Target, a CoA binding domain protein from Bacillota (possibly a single domain of it): MTIQQALDQKVWAVIGATDKTEKFGYKIYKCLKDHGYEVYPVNPNVAEVDGDKCYSSLSALPVVPAVVDFVVPESAGLAALDECKELGISTVWLQPGADKPSVVEKAHALNLHVIQDCVLVQLP

Starting design, an 86-residue minibinder: GPQLPEDSLPHLARQFEFAHQAFSQARRMFPGDKELDAKFQELLRIQKKFEKASREGNLADGKKRHLQYSKLFKKVKVLLARKKAQ

The predicted pose of the binder on its target:
Amino acid sequence: MTIQQALDQKVWAVIGATDKTEKFGYKIYKCLKDHGYEVYPVNPNVAEVDGDKCYSSLSALPVVPAVVDFVVPESAGLAALDECKELGISTVWLQPGADKPSVVEKAHALNLHVIQDCVLVQLP
Amino acid sequence: GPQLPEDSLPHLARQFEFAHQAFSQARRMFPGDKELDAKFQELLRIQKKFEKASREGNLADGKKRHLQYSKLFKKVKVLLARKKAQ
Repeated sequence: MTIQQALDQKVWAVIGATDKTEKFGYKIYKCLKDHGYEVYPVNPNVAEVDGDKCYSSLSALPVVPAVVDFVVPESAGLAALDECKELGISTVWLQPGADKPSVVEKAHALNLHVIQDCVLVQLP
Repeated sequence: GPQLPEDSLPHLARQFEFAHQAFSQARRMFPGDKELDAKFQELLRIQKKFEKASREGNLADGKKRHLQYSKLFKKVKVLLARKKAQ
């Protein structure tokens, strides 16, 4: 799957979305939402992002996203990859700083499609 | 892993790491672009001040520097949108 093929997918989730508007988790979520994606924020410690319900986990989502965007530390990323595999989610988008070698290697080992890029750069 | 407190110096340092890598990616998309290079130099100046705040344990100054780079990134987003419209 190419970068453009992933950007053509309608339904996304952002793991690490946050209500703190100065943080990358907010900026990434807001960017996708503003560009017309059906995007779901996921963060177990946040109730809402930009006025939208925030979900505690991928399994709590009302739909299965085509792309999961990762803006979390290494350990949270490693755990979220297992969840993606279990739910049949095949494409993961690793933001800068969320793409530590261990996360990338595990994603490939799980046969997931891996994109290492920044949504904020691709969708200004 | 366990969430860092969102207003802690280590958490803010992670945000600067993300910003640095995102800027590097933008500069690779438009190599040699003087406007993006100038924004990157501005980021480096803010980052140096954040690192000083972090060494001193000065959370208030660390938060100030974090807000400064957040505003900078909004300007970079506008700049990138104009360059991609070509």

The site combines a nonpolar patch, formed by target residues Phe24, Val71, Pro96, Leu120 and Val121, with charged neighbours such as Glu22, Lys23, Lys100 and Asp117. The binder meets it with helices 1 and 3 and part of its N-terminal loop. All structures and binding effects here are computed, not measured. Each round is compared with the template, meaning the best design so far, and a change carries forward only if its variant becomes the new template.

Round 1 pairs F18L with K84F. The binder's Phe18, in helix 1, lies against target Phe24, Val71 and Pro96, while its Lys84, in helix 3, hydrogen bonds to the backbone of target Gln122 and rests on Pro124. The variant scores below the template. No reliable bound arrangement is predicted. Losing either an aromatic ring or a hydrogen bond donor could be responsible, and this pair cannot separate the two.

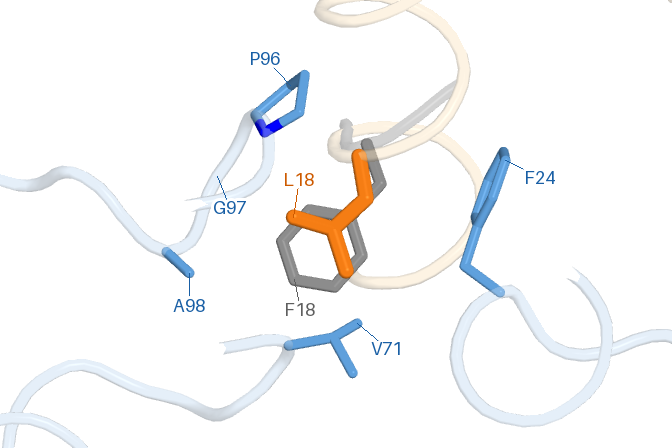
F18L laid onto the template's pose near target Phe24, Val71 and Pro96, with the old side chain gray, the new one orange and target residues blue. Here and below, any dashes link polar atoms that lie close in one sampled model; the text goes by what most predictions agree on, which may be fewer bonds.

Round 2 makes K77V in helix 3, where the lysine leans on target Pro124. Predicted affinity decreases, and the binder's placement becomes uncertain. Lysine's long hydrocarbon stem can serve as a packing surface, so valine may simply be too short. Its branched shape also suits a helix less well.

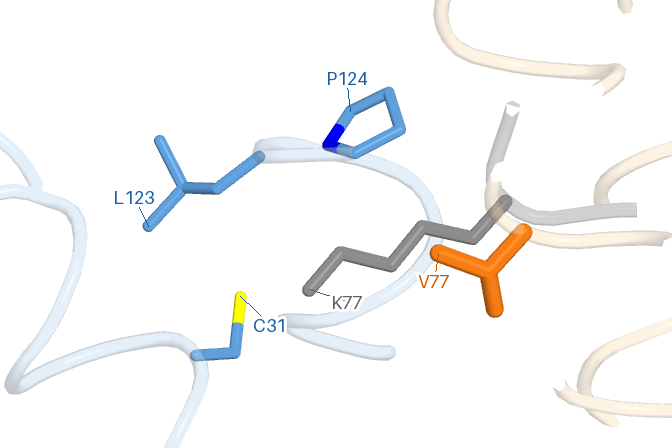
K77V beside target Cys31, Leu123 and Pro124.

In round 3, H66Y replaces a helix 3 histidine that sits against target Glu22 and Lys23. The change is expected to hurt. There is no dependable pose to inspect, but the longer tyrosine may fit poorly against this charged loop.

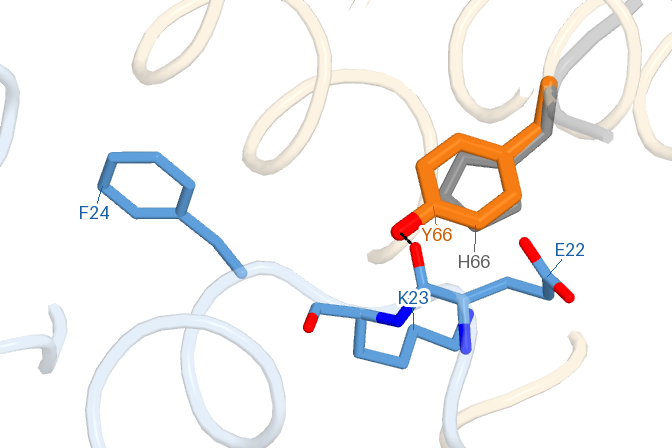
H66Y with target Glu22, Lys23 and Phe24.

Round 4 tries F18D, swapping out the ring that contacts target Phe24, Val71 and Pro96. This is expected to be a weaker binder, and it has no well-defined docking position. The likely problem is that aspartate gives up nonpolar surface and puts a charge where shedding water is costly.

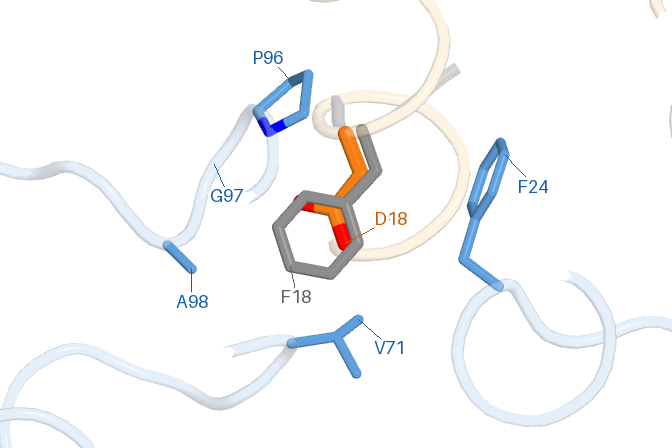
F18D overlaid on the template's pose, facing target Phe24, Val71 and Pro96.

Round 5 is A26E, at a helix 1 alanine whose methyl group meets target Val121. It scores below the template. The complex cannot be modelled with confidence, though a long, charged side chain is plausibly a poor match for a close contact with valine.

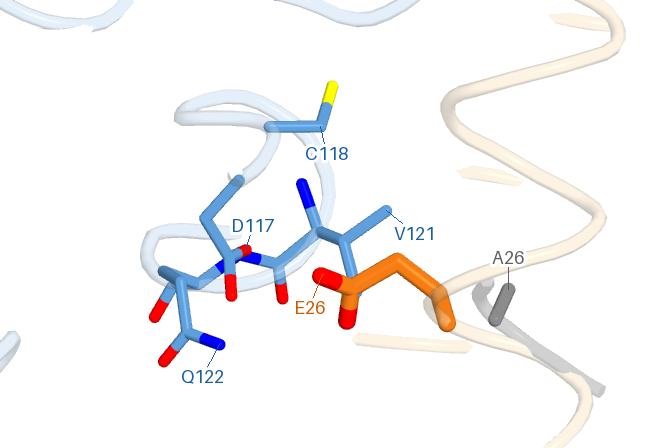
A26E placed on the template's pose near target Asp117, Cys118, Val121 and Gln122.

Round 6 makes K84R at the lysine that reaches the target's Gln122 backbone and Pro124. Predicted affinity drops, with no trustworthy set of new contacts. Because arginine keeps the positive charge, the result suggests that lysine's size or hydrogen bonding geometry matters here.

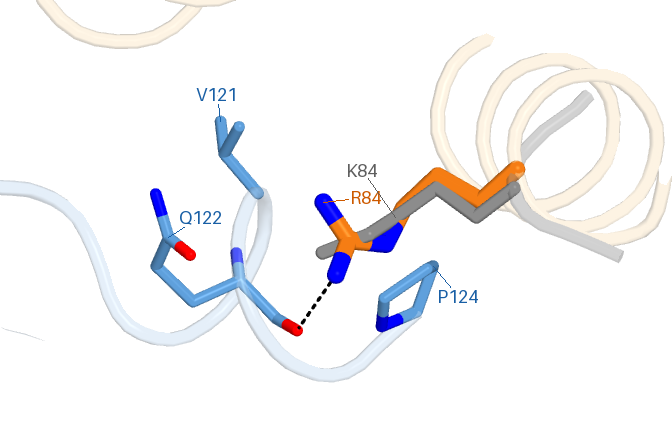
K84R next to target Val121, Gln122 and Pro124.

Round 7 changes the binder's first residue with G1L. The glycine only grazes target Ala76. Predicted affinity is essentially unchanged, so the template stays. Leucine finds no consistent partner on the target, probably because the tip of the chain is free to move.

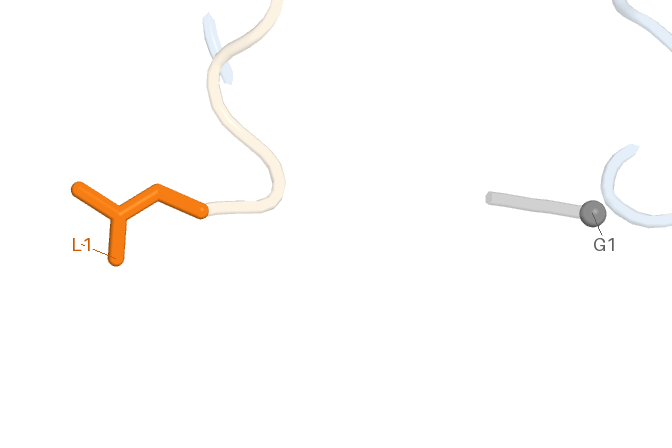
G1L with the old binder laid onto the new pose and no target residue close enough to draw.

In round 8, F73Y adds a hydroxyl to a helix 3 ring that touches target Phe24 and Leu120. The change is expected to hurt, and the binding mode is left unresolved. A hydroxyl among nonpolar groups needs both room and a hydrogen bond partner, and it may lack either here.

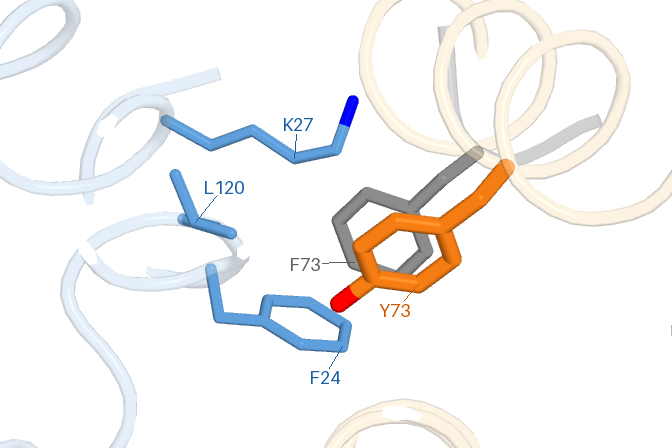
F73Y superimposed on the template's pose with target Phe24, Lys27 and Leu120.

Round 9 moves to the binder's N-terminal loop with E6R. Its Glu6 hydrogen bonds to target Thr18, makes a backbone hydrogen bond with Lys23, and sits near the similarly charged Asp19. The variant scores below the template and gives no convincing pose. Reversing the charge might ease repulsion from target Asp19, but it also brings a positive group toward the target's Lys20 and Lys23.

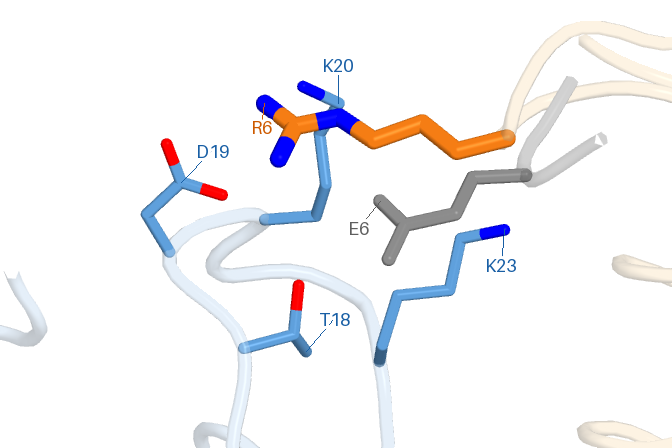
E6R on the template's pose among target Thr18, Asp19, Lys20 and Lys23.

Round 10 tries E6P at the same glutamate, the partner of target Thr18 and Lys23. Predicted affinity decreases. The new contacts cannot be assigned, but proline restricts the backbone and has neither an amide hydrogen nor a polar side chain, so it could disrupt the loop's hydrogen bonds.

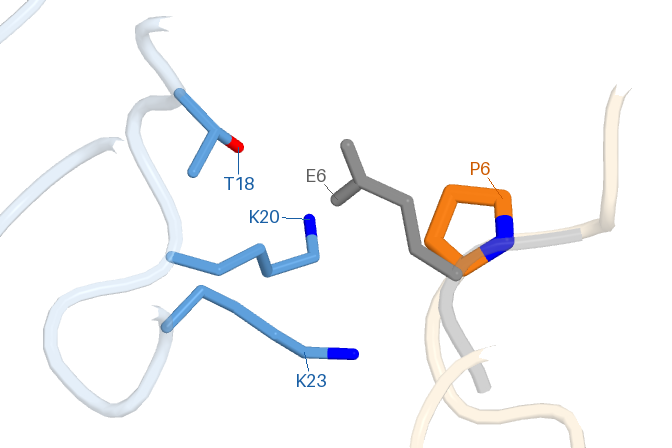
E6P overlaid on the template's pose by target Thr18, Lys20 and Lys23.

Round 11 makes Y69I in helix 3, where the tyrosine rests against target Phe24. Predicted affinity increases greatly, and this variant becomes the template. Isoleucine keeps that contact, while helix 1 gains packing: binder Gln15 against target Phe24, binder Glu17 against target Gly97, and binder Phe18 against target Leu120. A reasonable reading is that the smaller, still hydrophobic side chain lets the neighbouring helix settle closer to the target.

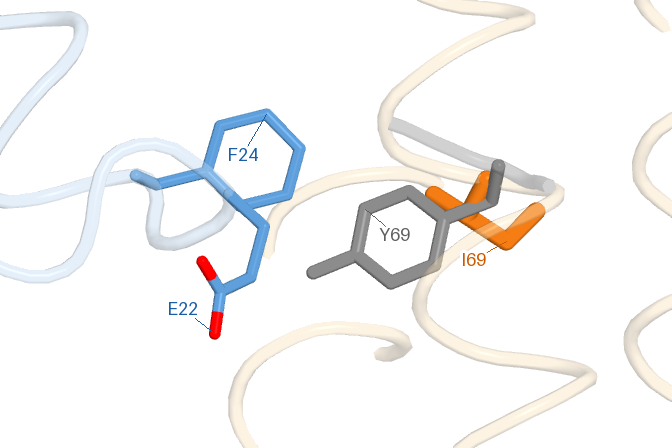
Y69I beside target Glu22 and Phe24.

Round 12 applies E6I to this template, replacing the glutamate that hydrogen bonds with target Thr18 and Lys23. It scores far below the template. Isoleucine makes no lasting contact with the target, and binder Glu17 loses its packing against target Gly97. A nonpolar side chain seems unable to hold the binder's loop at this polar edge.

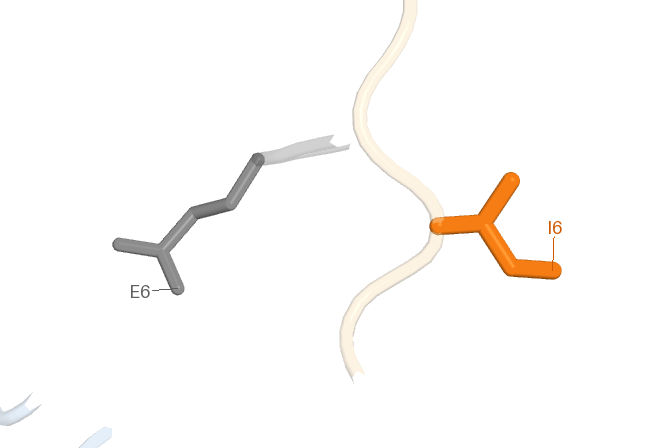
E6I with the old binder placed on the new pose, where no target residue is near enough to show.

Round 13 is A19T, at a helix 1 alanine tucked against target Phe24. The result is expected to be a much weaker binder. Threonine only brushes that ring, and binder Glu6 loses its hydrogen bonds to target Thr18 and Lys23, merely resting against the lysine instead. The added bulk probably shifts the binder enough to disturb contacts some distance away.

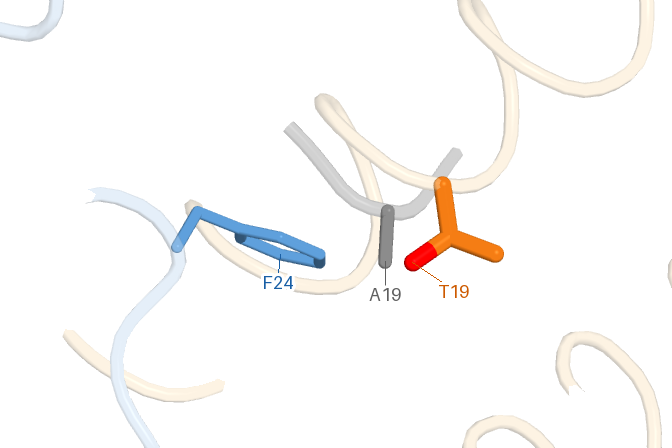
A19T and target Phe24.

Round 14 puts E6W at the loop position that bonds to target Thr18 and Lys23. The change is expected to hurt. Tryptophan lies against target Lys20, and binder Lys77 picks up a contact with target Cys31, but the glutamate's hydrogen bonds are gone. The extra packing apparently does not make up for them.

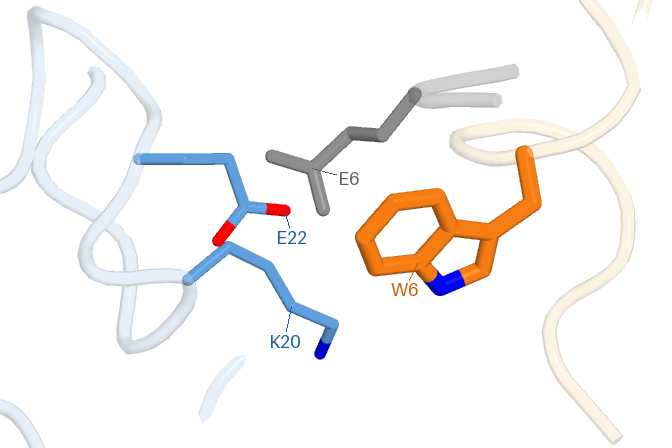
E6W near target Lys20 and Glu22, with the old binder laid onto the new pose.

Round 15 combines E6L with M29H. The binder's Glu6 engages target Thr18 and Lys23, and its Met29, in helix 1, covers target Val121. Predicted affinity falls sharply, and no clear pose emerges. Leucine removes a polar side chain from a polar setting, while histidine adds one at a nonpolar contact. Either or both could be to blame.

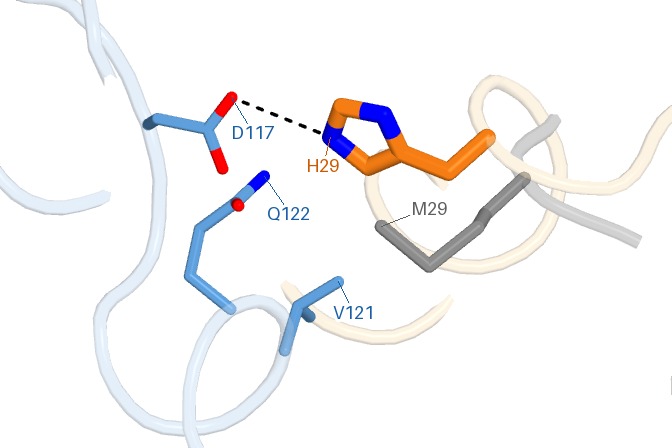
M29H with target Asp117, Val121 and Gln122.

In round 16, Q15E alters a helix 1 glutamine that lies along target Lys23 and Phe24 and hydrogen bonds to the latter's backbone. The variant scores above the template and replaces it, so Q15E joins Y69I. Glutamate makes the same contacts. Elsewhere, binder Glu6 is no longer close to target Asp19 and loses its bond to Thr18, and binder His66 loses one to the backbone of target Glu22. The contacts alone do not explain the gain, though a negative charge near target Lys23 could be favourable, and a carboxylate is a good acceptor for a backbone NH.

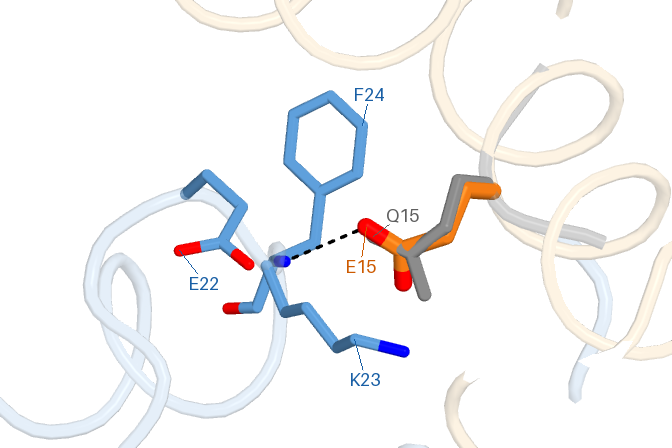
Q15E alongside target Glu22, Lys23 and Phe24.

Round 17 tests K84F alone, at the lysine that meets the target's Gln122 backbone and Pro124. It is expected to hurt badly, and the binder cannot be placed reliably. Phenylalanine cannot donate the lysine's hydrogen bond, and since arginine also scores lower, the exact fit of lysine seems to count. K84F could therefore account for round 1, leaving the effect of F18L unknown.

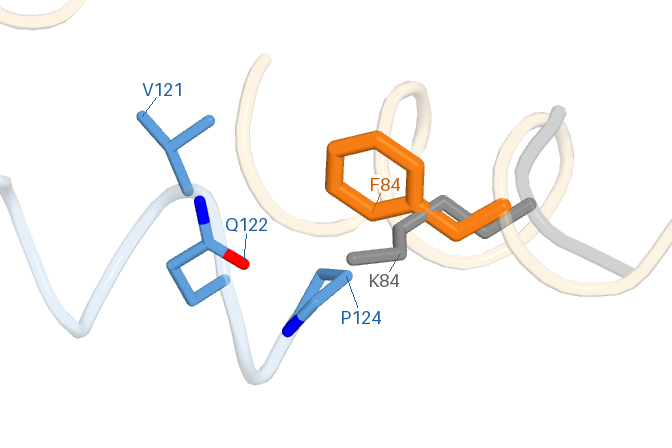
K84F set on the template's pose near target Val121, Gln122 and Pro124.

Round 18 pairs Q3W with R14F. The binder's Gln3, in the N-terminal loop, just skims target Asn45, and its Arg14, in helix 1, lies on target Pro73. Together the changes are expected to help, and both are kept. The tryptophan nestles among target Ile15, Gly16, Asn43, Pro44, Val72 and Ala76, while the phenylalanine spans target Val71, Val72, Pro73, Gly97 and Ala98. Binder Pro2 also gains backbone hydrogen bonds with target Ser75 and Ala76 and touches Ala79. Both rings plausibly bury nonpolar surface that was underused, but neither can be credited separately.

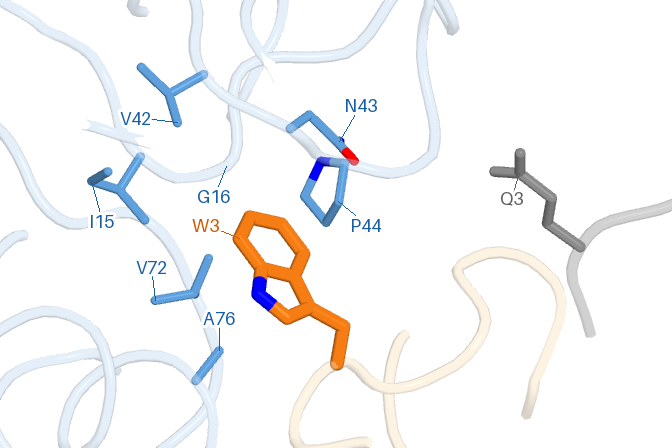
Q3W among target Ile15, Gly16, Asn43, Pro44, Val72 and Ala76, with the old binder laid onto the new pose.

The best design in the series carries Q3W, R14F, Q15E and Y69I. It has a confidently modelled interface and is expected to be a far stronger binder than the start.

Its sequence: GPWLPEDSLPHLAFEFEFAHQAFSQARRMFPGDKELDAKFQELLRIQKKFEKASREGNLADGKKRHLQISKLFKKVKVLLARKKAQ

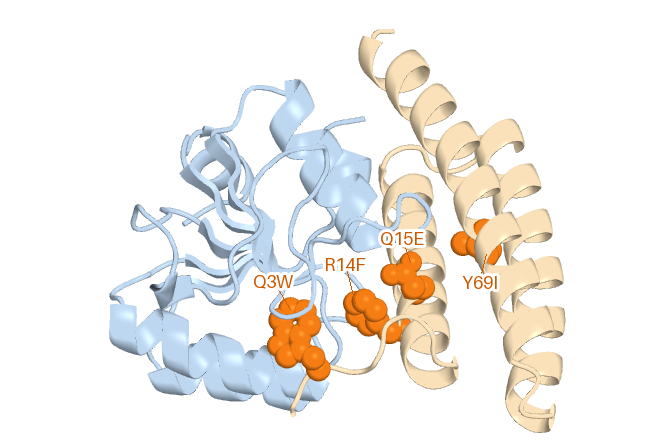
The whole final complex, with the target pale blue, the binder pale orange and the side chains that differ from the start as orange spheres.

For this target, the predictions favour a close, nonpolar fit around its Phe24. On the binder, that means phenylalanine at 18 and 73, a small alanine at 19, and isoleucine in preference to tyrosine at 69, the change with the largest predicted gain. Binder Ala26 and Met29 continue the nonpolar surface over target Val121. Aromatic rings at binder positions 3 and 14, favoured as a pair, extend the interface around target Val72.

At the edges, the predictions favour particular polar side chains. Glutamate suits binder position 15, beside target Lys23, and also position 6, where every replacement tried scores lower. In the final model, that Glu6 again hydrogen bonds to target Thr18 and forms a salt bridge with Lys20. Lysine is preferred at binder positions 77 and 84, which both reach target Pro124. The changes to avoid are charges or hydroxyls in the nonpolar patch, extra bulk at binder Ala19, Ala26 or His66, and hydrophobic replacements for binder Glu6, Lys77 or Lys84.